Mutating an antibody Fv against a four-helix bundle copper-binding protein

The target, a bacterial four-helix bundle copper-binding protein: MYMPIGNSFRFTAIKKYQSYKINLMNHEELISTLNECANYCNHCADACLEEDHIQMMVTCIRYDRMCAEVCSSLAKLLSINVPSQKLMALVEYCKNLCASCAEECSSHEAQHCQNCAAACKRCVDACSKFLYNH

The starting Fv, numbered sequentially along each chain: VH: QVHLQQSGAELMKPGASVKISCKATGYDLTKFFLEWVKQRPGHGLEWLGEINNKMTTIHYNEKFKGKATFTTDTSSNTAYMQLSSLTSEDSAVYYCSRKGPKGGKNYWGQGTSVTVSS VL: DIVMTQATPSIPVTPGESVSISCRSNKSELLFLGPPRLYWFLQRPGQSPRLLIFRGQERISGVPDRFSGSGSGTAFTLRISRVEAADVGIYFCLQKPIIFLTFGAGTKLELK

Predicted starting complex, target first:
């Protein structure tokens, strides 16, 4: 811990450290949901390659790959000391992408697609909650 | 073959609660989203929400939060919707529905009529 | 909130005619990679709703090519050429603005 203690500089440094820790804890639900969604999307994209009619899975694979990248990237950005307001556009982008991924994946009977669709909908919920609270 | 069979018509008094069933055959109901839809004459169709039991995901239309509650029974492959504190505005036909494969039809129950009268 | 408006509650038709059913929304909703999140359903008397058109213009398997969906932005049309007696019923448009679904009030197609 690099926060000095004492006069006004020490008090200010302690407040910033406490704010950073509180922000990370407040983001933890969204970070966890984003990482879970990324994992379901990566698995779904890979499992789609084993389907007999892979041409019918192309759009699903594309959404899965896009959603996994954006979810993972957003989770990483939420883990650093960046004001939440600077991430709002990316959260909105992620929400809209996950909603489309969920709609596409839910139209396929394969269980990995249904699981991914549900994970993406939970991700939309978490993004919406974040957007509402900030 | 996927089929959704709903429980029969209900005649209810104001203030009571009713539980509508939707039994699935031909697939595991707990592994797919199941949707609930309300239809009143002159009001078209209203989406009540959806449930996916395996993924522990439930969405309610904000208008119906506190009115409708979705549950599933895995052992009987049956979904339930409970309507609480019934009023005349709850008199409607209620459907359960599941999204079908891309390019294919959706699956709908036959509907359950609920009539709330004093 | 998304509001779907079907301004015409009923359209009388004669078999063999062509008809257009309009649907408007107050907000445009697209899938991330393109097509509108717009759907058309038919409910025949005494039956559950049946999906006809998904993503604005794609016909469900088994739906005749005399049914076509068109439109963009906030204005959409279902066209039925060479209407048949079996086409009578209530046509609903539906939009899925993220998670939830929003239906129009319906347009009844009925024989003259």
């Amino acid at each position: 811990m690099y926060m000095p203690i004492g006069n006004s500089f020490r008090f200010t440094a302690i407040k910033k450290y406490q704010s950073y820790k509180i922000n990370l804890m407040n983001h933890e639900e969204l970070i966890s949901t984003l990482n879970e969604c990324a994992n379901y999307c990566n698995h779904c994209a890979d499992a789609c390659l084993e389907e007999d009619h892979i041409q019918m899975m192309v759009t699903c694979i594309r959404y899965d790959r896009m959603c996994a990248e954006v979810c993972s990237s957003l989770a990483k950005l939420l883990s650093i000391n960046v004001p939440s307001q600077k991430l709002m556009a990316l959260v909105e982008y992620c929400k809209n992408l996950c909603a489309s991924c969920a709609e596409e994946c839910s139209s396929h009977e394969a269980q990995h697609c249904q699981n991914c669709a549900a994970a993406c909908k939970r991700c939309v919920d978490a993004c919406s909650k974040f957007l509402y609270n900030h | 073959q996927v089929h959704l069979q709903q429980s029969g018509a209900e005649l209810m008094k104001p203030g009571a609660s009713v539980k509508i069933s939707c039994k699935a055959t031909g697939y595991d109901l707990t592994k797919f989203f199941l949707e609930w839809v309300k239809q009143r004459p002159g009001h078209g169709l209203e989406w009540l929400g959806e449930i996916n039991n395996k993924m522990t995901t439930i969405h309610y239309n904000e208008k119906f939060k506190g009115k409708a509650t979705f549950t599933t029974d895995t052992s009987s492959n049956t979904a339930y919707m409970q309507l609480s504190s019934l009023t005349s505005e709850d008199s409607a036909v209620y459907y359960c529905s599941r999204k079908g494969p891309k390019g294919g039809k959706n699956y709908w129950g036959q509907g359950t009529s609920v009539t709330v009268s004093s | 909130d998304i509001v779907m408006t079907q301004a015409t509650p009923s359209i009388p038709v004669t078999p063999g005619e062509s008809v257009s059913i309009s649907c408007r929304s107050n907000k445009s909703e697209l899938l991330f990679l393109g097509p509108p999140r717009l759907y058309w359903f038919l409910q025949r008397p005494g039956q559950s709703p049946r999906l006809l058109i998904f993503r604005g213009q794609e016909r469900i398997s088994g739906v005749p090519d005399r049914f076509s969906g068109s439109g963009s932005g906030t204005a959409f049309t279902l066209r039925i050429s060479r209407v048949e007696a079996a086409d009578v019923g209530i046509y609903f448009c539906l939009q899925k603005p993220i998670i939830f679904l929003t239906f129009g009030a319906g347009t009844k197609l009925e024989l003259k």

All structures and binding effects described here are computed, not measured.

1. Heavy-chain L34N with light-chain L31N renders the binder no more or less sticky in the prediction, so the starting design remains the parent. Light-chain Leu31, in CDR-L1, packs against target Ser100 and Glu103, whereas asparagine hydrogen-bonds to Ser100 as neighboring Phe32 loses its own bond there. The exchange may simply balance. Neither residue at heavy-chain 34 makes steady contact.

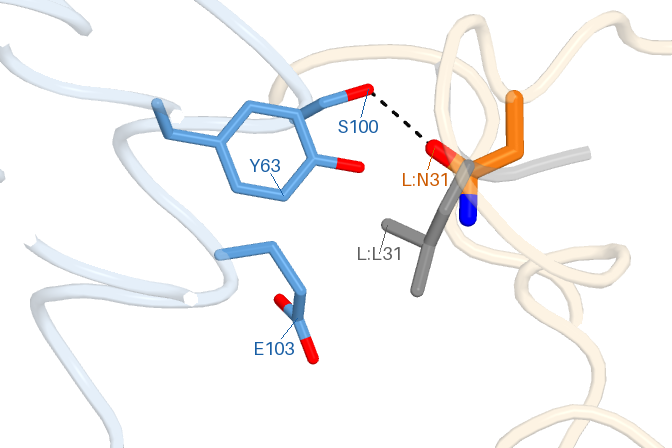
Light-chain L31N near target Tyr63, Ser100 and Glu103, with the old side chain gray, the new one orange and target residues blue. Throughout, dashed lines are the polar contacts of just the one model drawn; the discussion ignores those that don't recur across predictions.

2. The heavy-chain N52F variant is predicted to associate more readily than the parent, and replaces it. In CDR-H2, asparagine only grazes target Gln114 and Ala118, while phenylalanine packs on both, and heavy-chain Phe33 gains contact with target Ala117. Alanine's small side chain probably leaves room for a ring to lie against the helix.

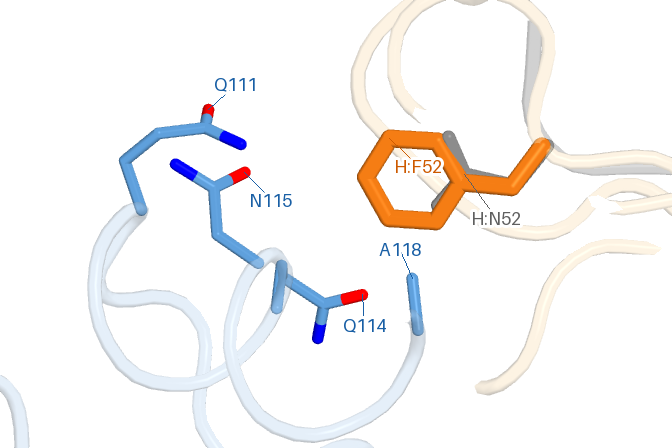
Heavy-chain N52F with target Gln111, Gln114, Asn115 and Ala118.

3. It would seem that heavy-chain F33W with light-chain F32V/Y39F leaves predicted affinity far lower, and the variant is dropped. Light-chain Phe32 covers target Tyr63, Met66, Tyr93, Asn96 and Leu97, but valine merely brushes Tyr63. Light-chain Phe39 lacks the hydroxyl that bonded to target Glu103, and heavy-chain Trp33 loses target Ala117. Uncovering the largely hydrophobic patch is a plausible cause, though no mutation is isolated.

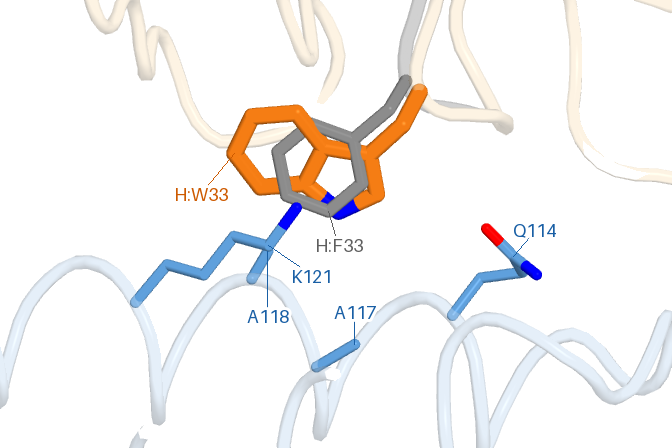
Heavy-chain F33W with target Gln114, Ala117, Ala118 and Lys121.

4. Light-chain Y39P makes the modelled binder about as sticky as the parent, which stays. Proline gives up the tyrosine's hydrogen bond to target Glu103 and makes no steady contact in its place, suggesting that this bond is dispensable.

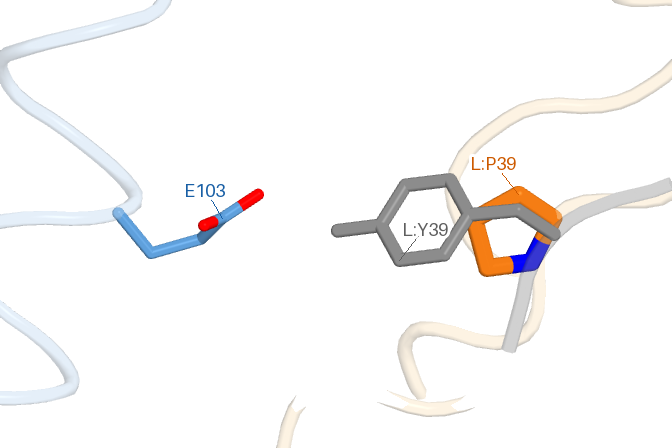
Light-chain Y39P with target Glu103.

5. The heavy-chain F52W variant is expected to associate far less readily and is discarded. Tryptophan still packs on target Gln114 and Ala118, but heavy-chain Phe33 loses target Ala117, and heavy-chain Met55 loses target Tyr40 and Asn115. The larger ring apparently displaces its neighbors.

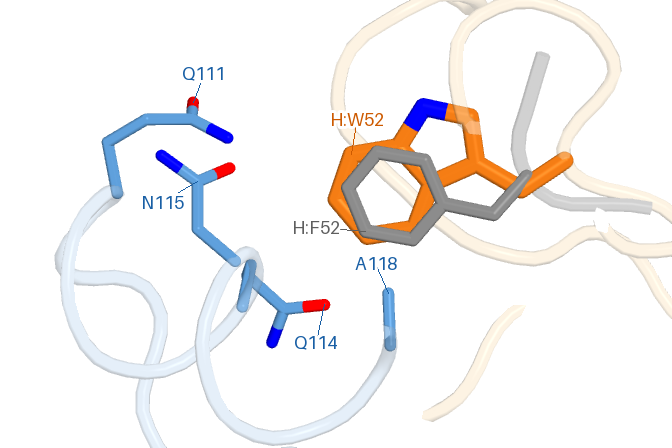
Heavy-chain F52W with target Gln111, Gln114, Asn115 and Ala118.

6. Heavy-chain F32Y/T56I/T57S appears to lower computed affinity, so the parent stands. Tyr32, in CDR-H1, keeps the contact with target Gln114 and adds packing and a hydrogen bond to the backbone of target Glu109. However, Ser57 loses threonine's packing and hydrogen bond to target Arg122, which position 56 hardly reaches either way. The loss may outweigh the gain, but the effects cannot be separated.

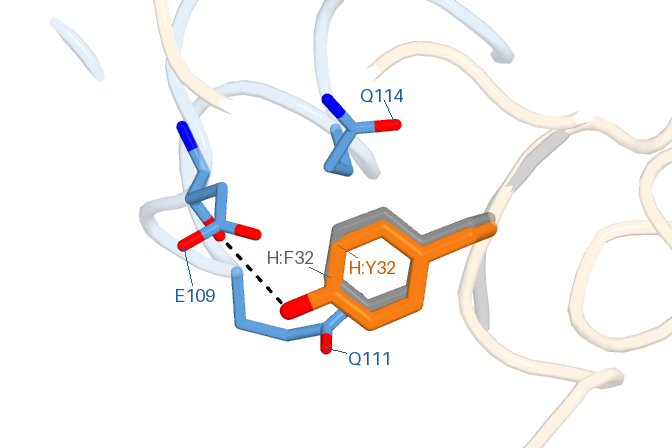
Heavy-chain F32Y with target Glu109, Gln111 and Gln114.

7. Heavy-chain R98G with light-chain L31I/F32Y renders the binder far less sticky in the model and is not kept. Glycine removes a CDR-H3 salt bridge to target Glu109. In the light chain, Tyr32 retains only a glancing contact with target Tyr63, while Ile31 takes over target Tyr93, Asn96 and Leu97. Either the missing charge pair or the rearranged loop could be responsible.

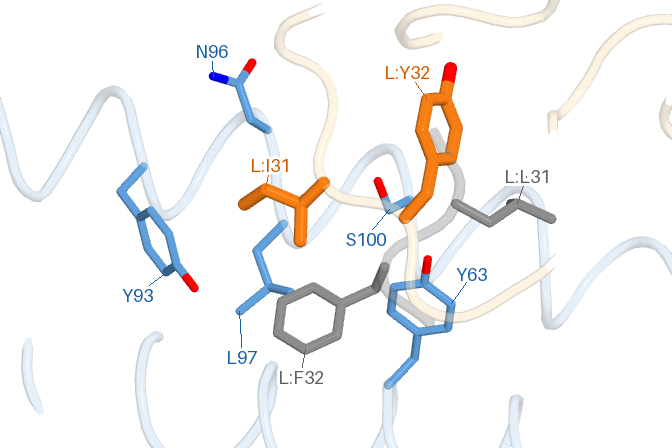
Light-chain L31I/F32Y with target Tyr63, Tyr93, Asn96, Leu97 and Ser100, the old binder laid onto the new pose.

8. The variant combining heavy-chain F32L and light-chain L31K is predicted to associate far less readily, and is set aside. Heavy-chain Leu32 still packs on target Gln114, but light-chain Lys31 makes no steady contact. Light-chain Phe32 loses target Met66 and its bond to Ser100, and heavy-chain Lys102 loses its salt bridge to target Glu104. The disturbance is spread out and cannot be assigned to one mutation.

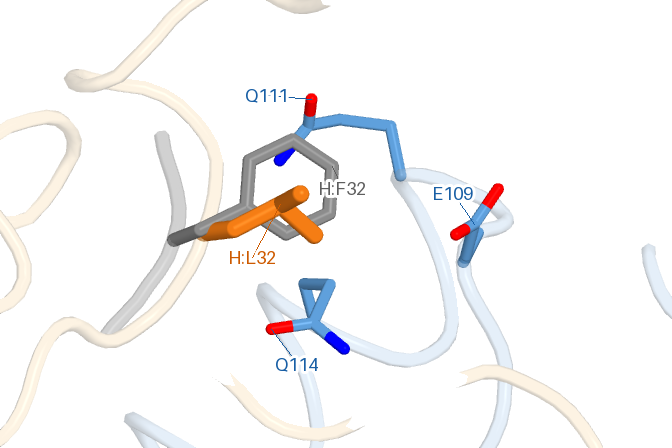
Heavy-chain F32L with target Glu109, Gln111 and Gln114.

9. It would seem that light-chain L31D leaves predicted affinity about where it was, and the parent is unchanged. Aspartate trades leucine's packing on target Ser100 and Glu103 for a hydrogen bond to target Tyr63. As with asparagine, a small polar residue seems tolerable here.

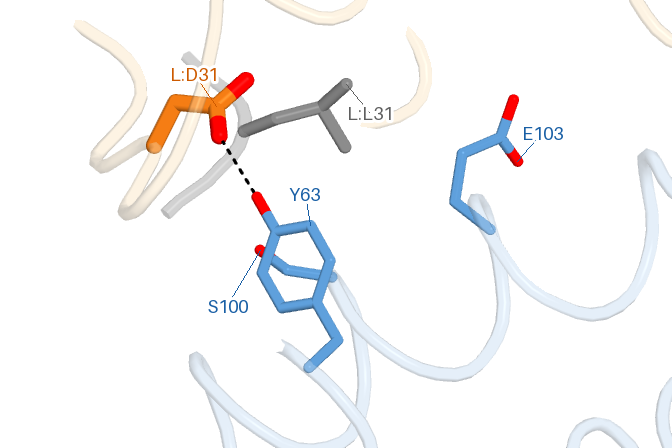
Light-chain L31D with target Tyr63, Ser100 and Glu103.

10. Heavy-chain E50P makes the modelled binder much less sticky and is rejected. Glu50, in CDR-H2, packs on target Lys121 and forms a salt bridge with it, while proline does neither. Heavy-chain Glu35 picks up the salt bridge, yet heavy-chain Met55 and Thr57 lose contacts with target Arg122. Proline's constrained backbone may therefore matter as well as the lost charge.

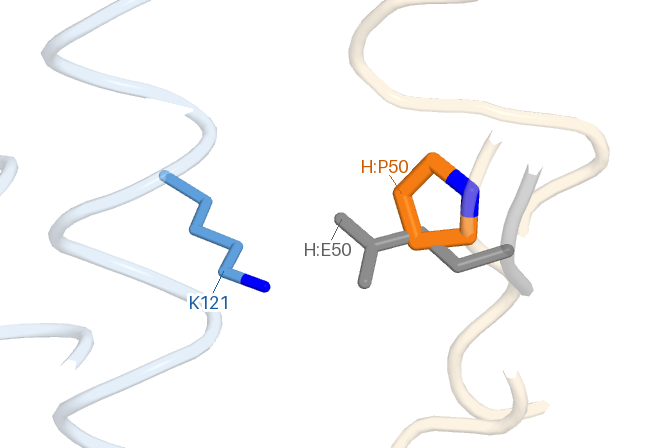
Heavy-chain E50P with target Lys121.

11. The variant with heavy-chain K54L/K99E and light-chain L33F is expected to associate more readily, and becomes the parent. Light-chain Phe33 keeps leucine's contacts with target Tyr63 and Met66 and also reaches Arg62. Heavy-chain Glu99 preserves lysine's hydrogen bond to target Ser106 but loses the one to the Glu103 backbone. Heavy-chain Leu54 only skims target Gln111 and Asn115, where lysine had no steady contact. The ring's wider coverage may help, but the credit belongs to the set.

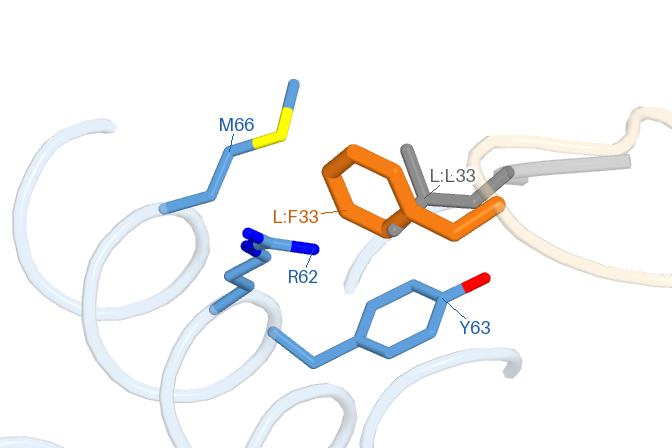
Light-chain L33F with target Arg62, Tyr63 and Met66.

12. Heavy-chain F32D/F52S appears to leave computed affinity far lower and is dropped. The parent's two rings pack on target Glu109, Gln114 and Ala118, and small polar replacements would presumably lose that packing. The variant cannot be placed on the target with confidence, however, so its contacts are unknown.

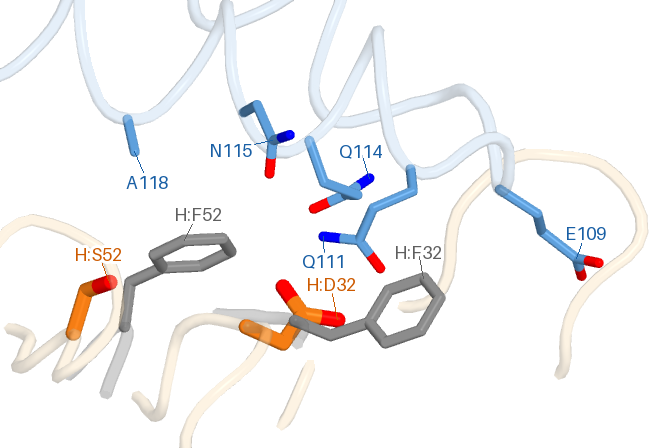
Heavy-chain F32D/F52S with target Glu109, Gln111, Gln114, Asn115 and Ala118.

13. Heavy-chain T57L with light-chain L101Y renders the binder stickier in the prediction, giving a new parent. Heavy-chain Thr57 by now only grazes target Ala118 and Arg122, whereas leucine packs on Ala118 and Lys121, whose long hydrocarbon stem suits a nonpolar partner. Light-chain 101 makes no steady contact before or after. Leucine is the likelier contributor, although an indirect effect of tyrosine remains possible.

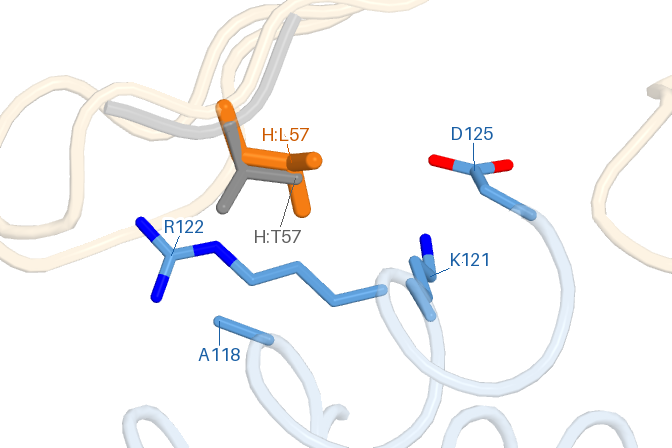
Heavy-chain T57L with target Ala118, Lys121, Arg122 and Asp125.

14. The variant with heavy-chain T56I and light-chain F33M/Y39H is predicted to associate about as readily as the parent, which is retained. Light-chain Met33 keeps target Arg62 and Tyr63 and exchanges Met66 for Thr59, so an aromatic ring seems optional here. Light-chain His39 loses the hydrogen bond to target Glu103, and heavy-chain 56 stays marginal to target Arg122.

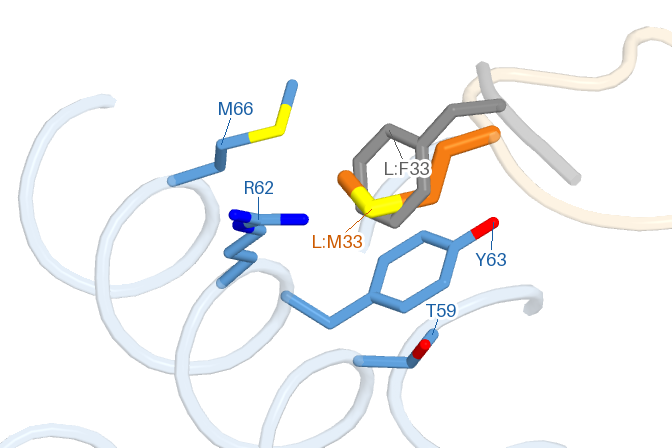
Light-chain F33M with target Thr59, Arg62, Tyr63 and Met66.

The best design is thus variant 13, carrying heavy-chain N52F/K54L/T57L/K99E and light-chain L33F/L101Y. It is predicted to bind far better than the starting Fv, with a confidently modelled interface.

Its sequence: VH: QVHLQQSGAELMKPGASVKISCKATGYDLTKFFLEWVKQRPGHGLEWLGEIFNLMTLIHYNEKFKGKATFTTDTSSNTAYMQLSSLTSEDSAVYYCSREGPKGGKNYWGQGTSVTVSS VL: DIVMTQATPSIPVTPGESVSISCRSNKSELLFFGPPRLYWFLQRPGQSPRLLIFRGQERISGVPDRFSGSGSGTAFTLRISRVEAADVGIYFCLQKPIIFYTFGAGTKLELK

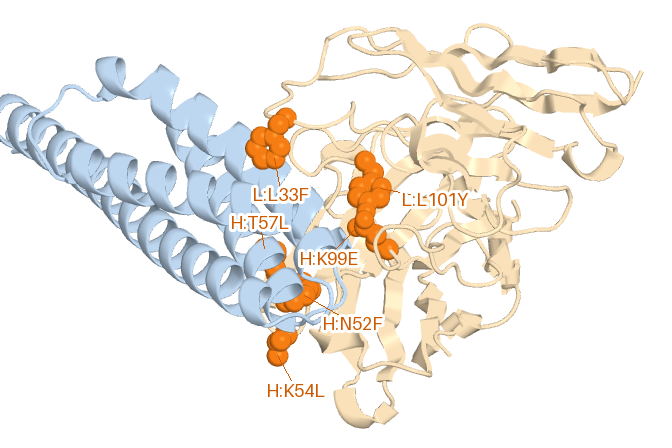
The whole final complex, with the target pale blue, the binder pale orange and side chains that differ from the start as orange spheres.

The predictions favor well-fitted nonpolar side chains on two target patches. Around target Gln114, Ala118 and Lys121, they favor phenylalanine at heavy-chain 52 and probably leucine at 57, alongside the retained Phe32, Phe33 and Met55. Around target Tyr63, Met66, Tyr93 and Leu97, they favor phenylalanine at light-chain 32 and a large hydrophobic residue, phenylalanine or methionine, at 33. Salt bridges complete the modelled interface, including heavy-chain Glu50, Arg98 and Lys102 with target Lys121, Glu109 and Glu104, respectively.

Light-chain 31 appears to accept small polar residues, and light-chain 39 does not seem to need its hydrogen bond. The clearest things to avoid are tryptophan at heavy-chain 52 and proline at heavy-chain 50. Replacing Phe32 in either chain, or heavy-chain Arg98, also looks unfavorable, although that evidence comes only from combined mutations.